Scientist: The target is a WWE domain-containing protein from Bdelloidea: MAGESGQWFWNAAQNPFSPNTPAQWEPYSAQDNAKIEQSLKNKDTKAELASHHIFFKERMQVHKSDFQKQRPVKRDPPPPK

The starting antibody Fv is: VH: QVQLQESGPGLVKPSETLSLTCTVSGFISRRDVIHWVRQAPGKGLEWLGVIIASGIKEYNTPFTSRLTISVDTSKNQFSLKLSSVTAADTAVYYCARYFSRTLGHWGQGTLVTVSS VL: EIVLTQSPDFQSVTPKEKVTITCRASQSVGSYLHWYQQKPDQSPKLLIKHASTLESGIPSRFSGSGSGTDFTLTINSLEAEDAATYYCQQGYSLPATFGQGTKLEIK

Modelled complex:
């Protein structure tokens, strides 16, 4: 495949949206990362994991049943436009 | 503490779109989550959907084709539009602030009557 | 979707008696079951969160118990002001769902 594989991370910091809190990027498991990458390749608006959705435009992990549980996500390398 | 206030048209004709706002006293933070719930006269509570201040939202399945929920953080407002209304959409509409898996703060509700 | 079934639908109760309302979920919701009180022409008011935690400002005569699929709201010594409709709600998964309600009236 000419496409590049990427690794997704979620910010595990206690206050991940505070500008003064250092990020704590944790990698997704290989299984979850593969699901996220497949949804990105399909050009879906979000990826579905067991307990969370990953929203690509917002760069956010959101718990399926508790929308207050939000965390930034990123991909290394950044996704193509 | 933050208060919520719904406002809306009161009366809407069948087939038209009802539009509601939920005004938050205080400021809307990134983590704010608002649920919309309605209650037809004499009936129970029906969940319509949820929105995060970032604009991420989910709708109850029966409403996915007719419901739009949005947020304008600069105006401290959440909005709901329900298109193609019928008499079955007559209800009191509530916005409620979600916290720790509960709906702890509710607005007073606004009645919308769908009638010709 | 998780269906919540309350029992009874209606109960007429004498003041100072103990009242028990049950809520059964169609599947486990863990402890994410909450109880609301609604008086006529008012919005719902949270009473009990997470099955058994009393919300601030709620009288101690209210209590909740249960986990998984079977939950109970208890009013230990009913007062006239407790005449209302009571709803359970699960916060475990979307869509959020409510029980059909239990209306309490004073004899």
């Amino acid at each position: 495949m000419a496409g590049e594989s990427g690794q997704w991370f979620w910010n595990a910091a206690q206050n991940p949206f505070s500008p003064n809190t250092p990020a704590q990027w944790e990698p997704y498991s290989a299984q979850d990362n593969a699901k996220i990458e497949q949804s990105l390749k399909n050009k879906d608006t979000k990826a579905e994991l067991a307990s969370h959705h990953i929203f690509f435009k917002e760069r956010m992990q959101v718990h399926k049943s508790d929308f207050q549980k939000q965390r930034p996500v990123k991909r290394d390398p950044p996704p193509p436009k | 503490q933050v208060q919520l206030q719904e406002s809306g048209p009161g009366l809407v004709k069948p087939s038209e779109t009802l539009s509601l706002t939920c005004t938050v006293s205080g400021f809307i933070s990134r983590r704010d989550v608002i649920h919309w719930v309605r209650q037809a006269p004499g009936k129970g509570l029906e969940w319509l959907g949820v929105i995060i201040a970032s604009g991420i939202k989910e709708y109850n399945t029966p409403f996915t084709s007719r419901l739009t929920i949005s947020v304008d953080t600069s105006k401290n407002q959440f909005s709901l539009k329900l298109s193609s209304v019928t008499a079955a959409d007559t209800a009191v509409y509530y916005c409620a602030r979600y916290f720790s898996r509960t709906l702890g703060h509710w607005g007073q509700g606004t009645l919308v009557t769908v009638s010709s | 979707e998780i269906v919540l079934t309350q029992s009874p639908d209606f109960q007429s109760v004498t003041p100072k008696e103990k009242v028990t309302i049950t809520c059964r979920a169609s599947q486990s919701v863990g402890s994410y079951l909450h109880w609301y009180q609604q008086k006529p022409d008012q919005s719902p008011k949270l009473l009990i969160k997470h099955a058994s935690t009393l919300e601030s400002g709620i009288p101690s005569r209210f209590s909740g118990s249960g986990s998984g699929t079977d939950f109970t709201l208890t009013i230990n010594s009913l007062e006239a002001e407790d005449a209302a409709t009571y709803y359970c709600q699960q916060g475990y998964s979307l869509p959020a769902t409510f029980g059909q309600g239990t209306k309490l009236e004073i004899k």

Where do they meet?

Colleague: Numbering each chain sequentially, target F67 sits against VH V33, V50, I52 and E58 and VL L94. CDR-H3 meets its loop neighbours D66 and Q68. VH I56 covers target F55, E58 and M60, while VH R30 and R31 touch target F17. All structures and outcomes here are computed predictions, plausible but unverified by measurement.

Scientist: Briefly, how does VL Y92F change binding?

Colleague: It leaves predicted binding about as is, so the start remains the running best. This CDR-L3 position hydrogen-bonds to target S65 through the backbone, which needs no tyrosine hydroxyl.

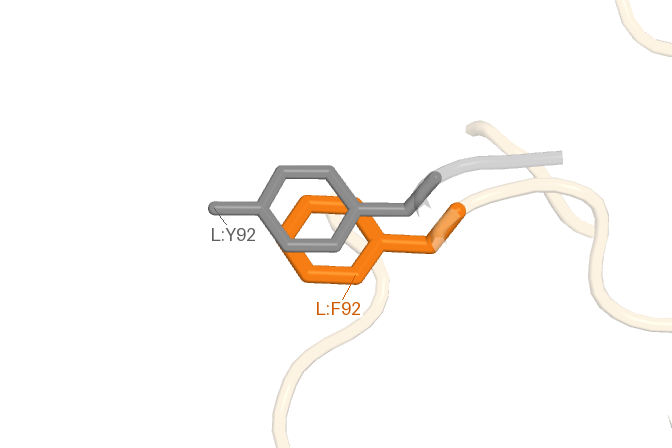
VL Y92F, with the old side chain gray and the new orange; target residues, blue in close-ups, are too distant to appear here. These views use one predicted model apiece and draw its polar contacts as dashes; the text counts only contacts that most of the models share.

Scientist: True or false: VH S100N binds less tightly than the running best.

Colleague: False; modelled binding is roughly equal, and serine stays. Either small polar residue supports the backbone hydrogen bond from CDR-H3 to target Q68.

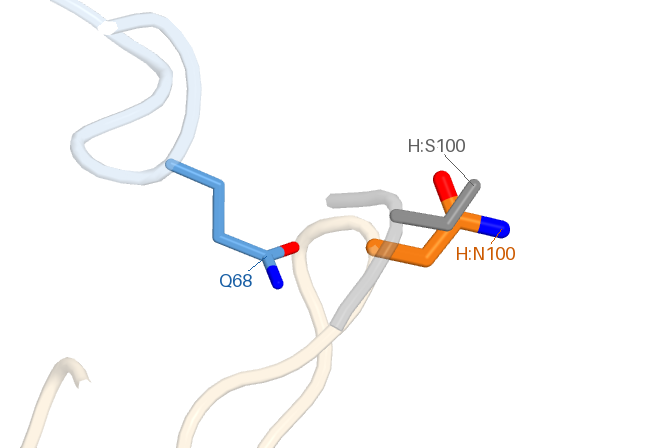
VH S100N beside target Q68.

Scientist: Suppose someone swaps in VH S100Y. Is that an upgrade?

Colleague: Yes, a predicted upgrade, and the new running best. The backbone bond to target Q68 persists, and the ring adds no direct contact. Elsewhere, VH R30 gains a backbone hydrogen bond to target Q70, while VH R31 leaves target F17 and VH I52 leaves target V62. The benefit may be indirect.

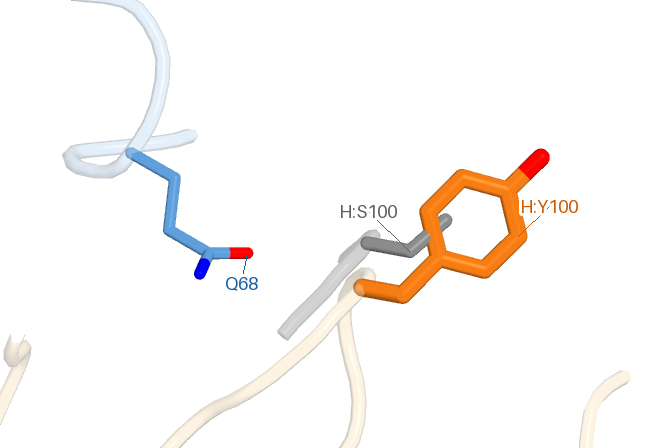
VH S100Y beside target Q68.

Scientist: Is binding worse or better with VH Y100A/VL Y92E?

Colleague: Worse, by prediction, so both tyrosines stay. The backbone bonds to target Q68 and S65 survive, and the one to target Q70 passes from VH R30 to R31. Losing a ring or adding a charge could matter, but this round cannot separate the mutations.

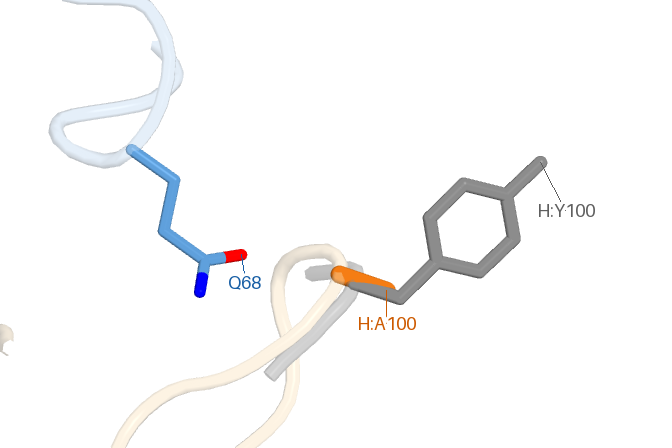
VH Y100A beside target Q68.

Scientist: Is the binder improved by VH R30I?

Colleague: It appears not; computed binding worsens, and arginine stays. Isoleucine still rests against target F17, but this CDR-H1 position loses its backbone bond to target Q70, which may explain the decline.

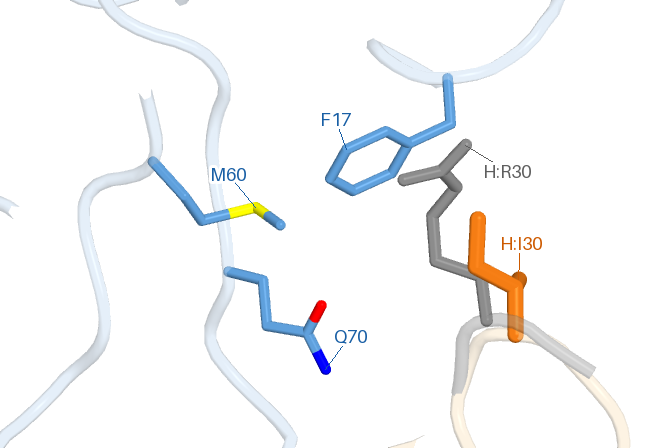
VH R30I with target F17, M60 and Q70.

Scientist: Does VH R30N/I56L make the binder stickier?

Colleague: No, it is predicted to be far less sticky and is dropped. Before, VH R30 meets target F17 and Q70, and VH I56 in CDR-H2 lies against target F55, E58, M60, V62 and F67. The variant cannot be placed reliably, so its contacts are unknown and neither mutation takes sole blame.

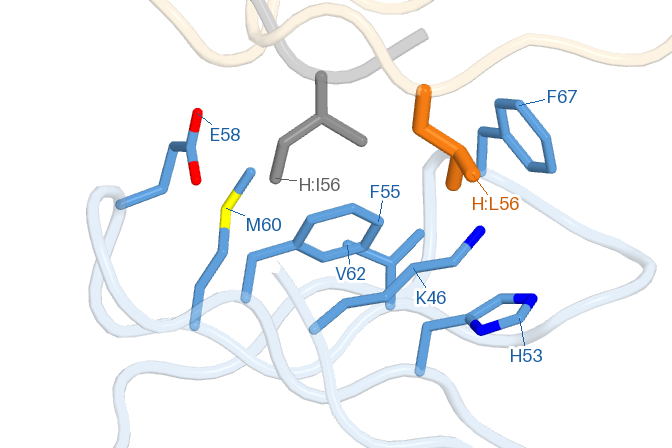
VH I56L with target residues including F55, M60, V62 and F67.

Scientist: What does VH I56Y do?

Colleague: It sharply erodes predicted binding, so isoleucine stays. Again no dependable bound arrangement emerges. Perhaps the large ring cannot fit the mostly hydrophobic patch that isoleucine covers.

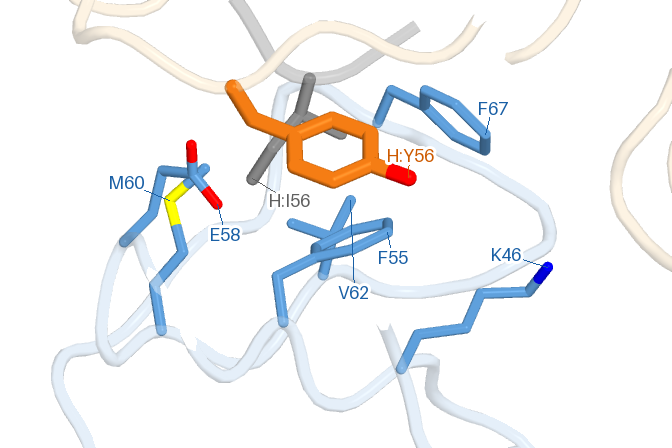
VH I56Y with target residues including F55, E58 and M60.

Scientist: True or false: VH Y98D binds less tightly than the running best.

Colleague: True, far less tightly in the model, and it is discarded. This CDR-H3 tyrosine hydrogen-bonds to target D66 and presses against both D66 and Q68. Aspartate makes only a backbone bond to Q68, and its negative charge probably suits D66 poorly.

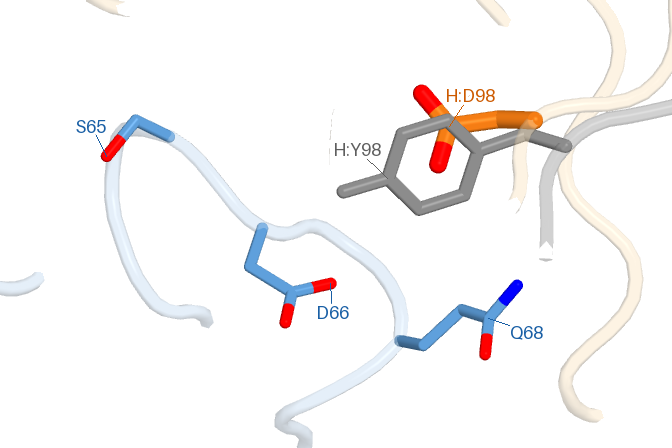
VH Y98D with target S65, D66 and Q68.

Scientist: Would swapping in VH V33W be an upgrade?

Colleague: No, a large predicted downgrade, so valine stays. From CDR-H1 it nestles against target F67 and Q68. Tryptophan yields no trustworthy placement, plausibly because its double ring crowds the centre of the interface.

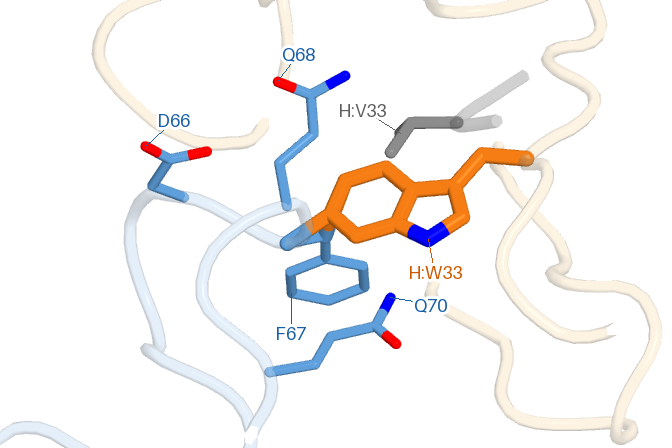
VH V33W with target D66, F67, Q68 and Q70.

Scientist: Is binding worse or better with VH S54G?

Colleague: Worse, as modelled, and serine is kept. It only grazes target E58 and M60, while glycine makes no lasting contact. The VH R30 bond to target Q70 and the VH I56 contact with target F67 also disappear, so glycine may loosen CDR-H2 and shift the fit.

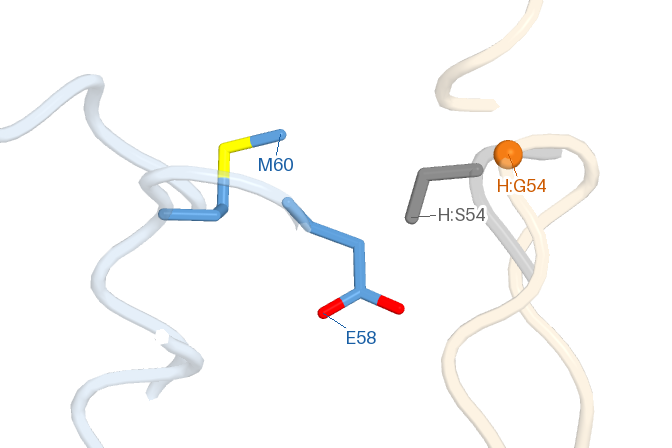
VH S54G with target E58 and M60.

Scientist: Is the binder improved by VH I56P?

Colleague: It appears so; predicted binding improves greatly, making this the running best. Proline keeps target F55, E58 and M60 but gives up V62 and F67. Meanwhile VH R31 takes over from R30, contacting target F17 and Q70, with a backbone bond to the latter. Proline's compact ring restricts the backbone and may hold CDR-H2 in a suitable shape, which would also fit bulky tyrosine faring badly here.

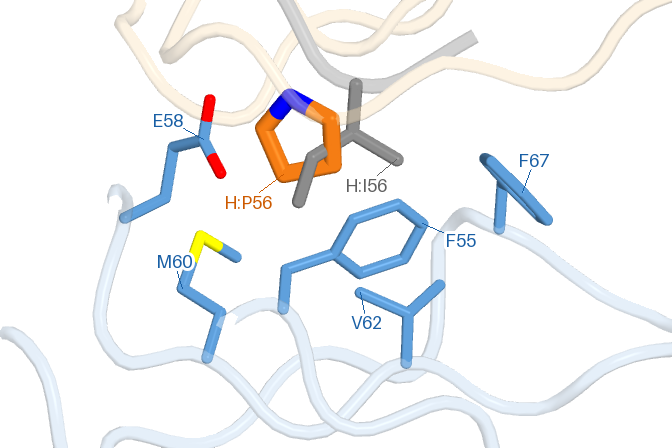
VH I56P with target F55, E58, M60, V62 and F67.

Scientist: Does VH E58D/Y100D make it stickier?

Colleague: Yes, stickier by prediction, and both mutations carry forward. The shorter VH D58 keeps the salt bridge to target K46 and the contact with F67, and adds a hydrogen bond to target H53. VH D100 retains the backbone bond to target Q68, which VH F99 now touches. Neither mutation can claim the gain alone.

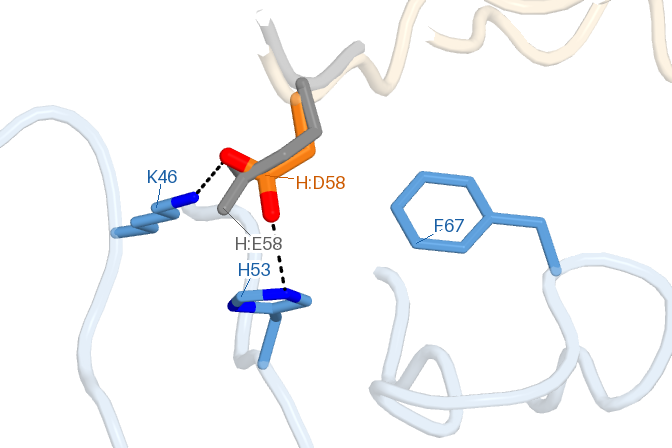
VH E58D with target K46, H53 and F67.

Scientist: Briefly, how does VH R31K/D58E change binding?

Colleague: It erodes computed binding, so neither is kept. Lysine retains target F17 and the backbone bond to Q70, but no longer lies against Q70. Glutamate keeps aspartate's partners, even target H53, yet comes near the negative target E48. Lost packing, repulsion or both could be responsible.

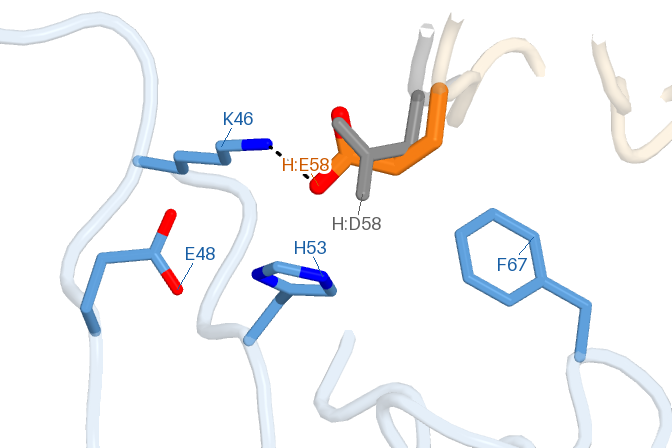
VH D58E with target K46, E48, H53 and F67.

Scientist: True or false: VH G55H binds less tightly than the running best.

Colleague: True; expected binding is far weaker, and glycine stays. Both residues merely brush target E58, though VH D58 loses its bond to target H53. That hardly explains so large a drop; CDR-H2 may need a backbone bend that glycine adopts easily.

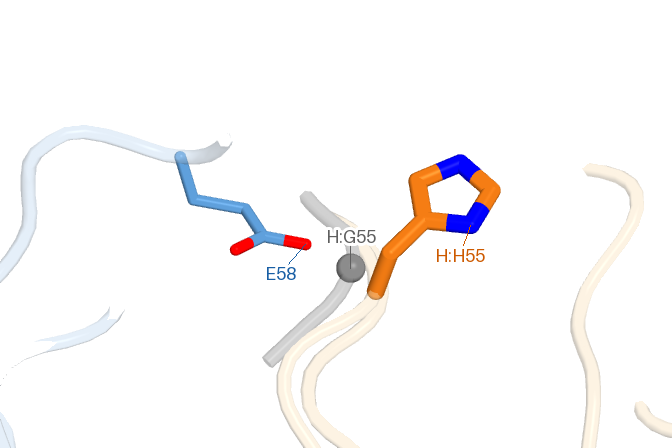
VH G55H beside target E58.

Scientist: Suppose VH D100N goes in. An upgrade?

Colleague: No, more of a wash in the predictions, so aspartate stays. The backbone bond to target Q68 persists, suggesting the charge here is dispensable.

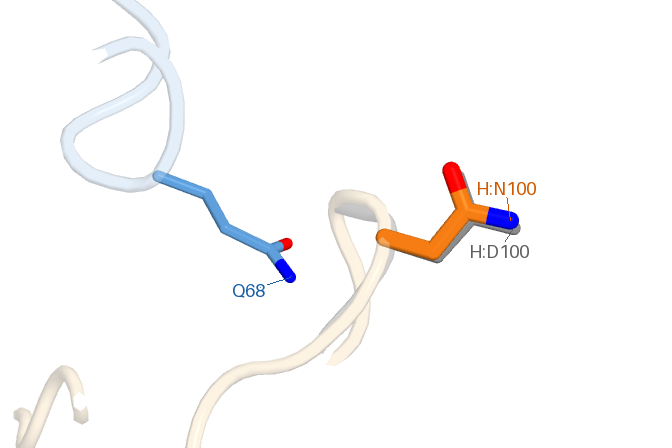
VH D100N beside target Q68.

Scientist: Which design is best overall?

Colleague: The one carrying VH I56P/E58D/S100D, predicted to bind far better than the start, with a confidently modelled interface: VH: QVQLQESGPGLVKPSETLSLTCTVSGFISRRDVIHWVRQAPGKGLEWLGVIIASGPKDYNTPFTSRLTISVDTSKNQFSLKLSSVTAADTAVYYCARYFDRTLGHWGQGTLVTVSS VL: EIVLTQSPDFQSVTPKEKVTITCRASQSVGSYLHWYQQKPDQSPKLLIKHASTLESGIPSRFSGSGSGTDFTLTINSLEAEDAATYYCQQGYSLPATFGQGTKLEIK

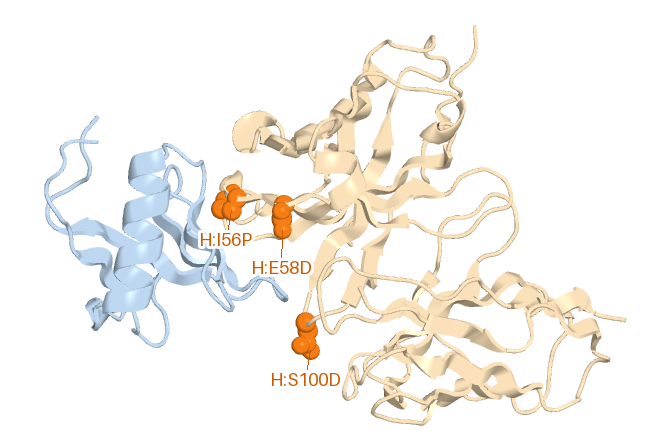
The whole final complex, target pale blue and binder pale orange, with side chains that differ from the start as orange spheres.

Scientist: So what does this target want from a binder?

Colleague: The predictions favor aliphatic side chains around target F67, supplied by VH V33, V50 and I52 and VL L94, and compact proline at VH 56 against target F55 and M60. Target D66 pairs with the tyrosine at VH 98 and forms a salt bridge with VH R101. Arginine at VH 31 against target F17 and Q70, and a short acid at VH 58 facing target K46 and H53, also look favorable, though that evidence comes from paired mutations. VH 100 bonds to target Q68 through the backbone and accepts aspartate or asparagine about equally.

The predictions argue against bulky rings at VH 33 or 56, aspartate at VH 98, glycine at VH 54 and histidine at VH 55. Those last two positions hardly touch the target, so preserving the shape of CDR-H2 probably matters alongside its contacts.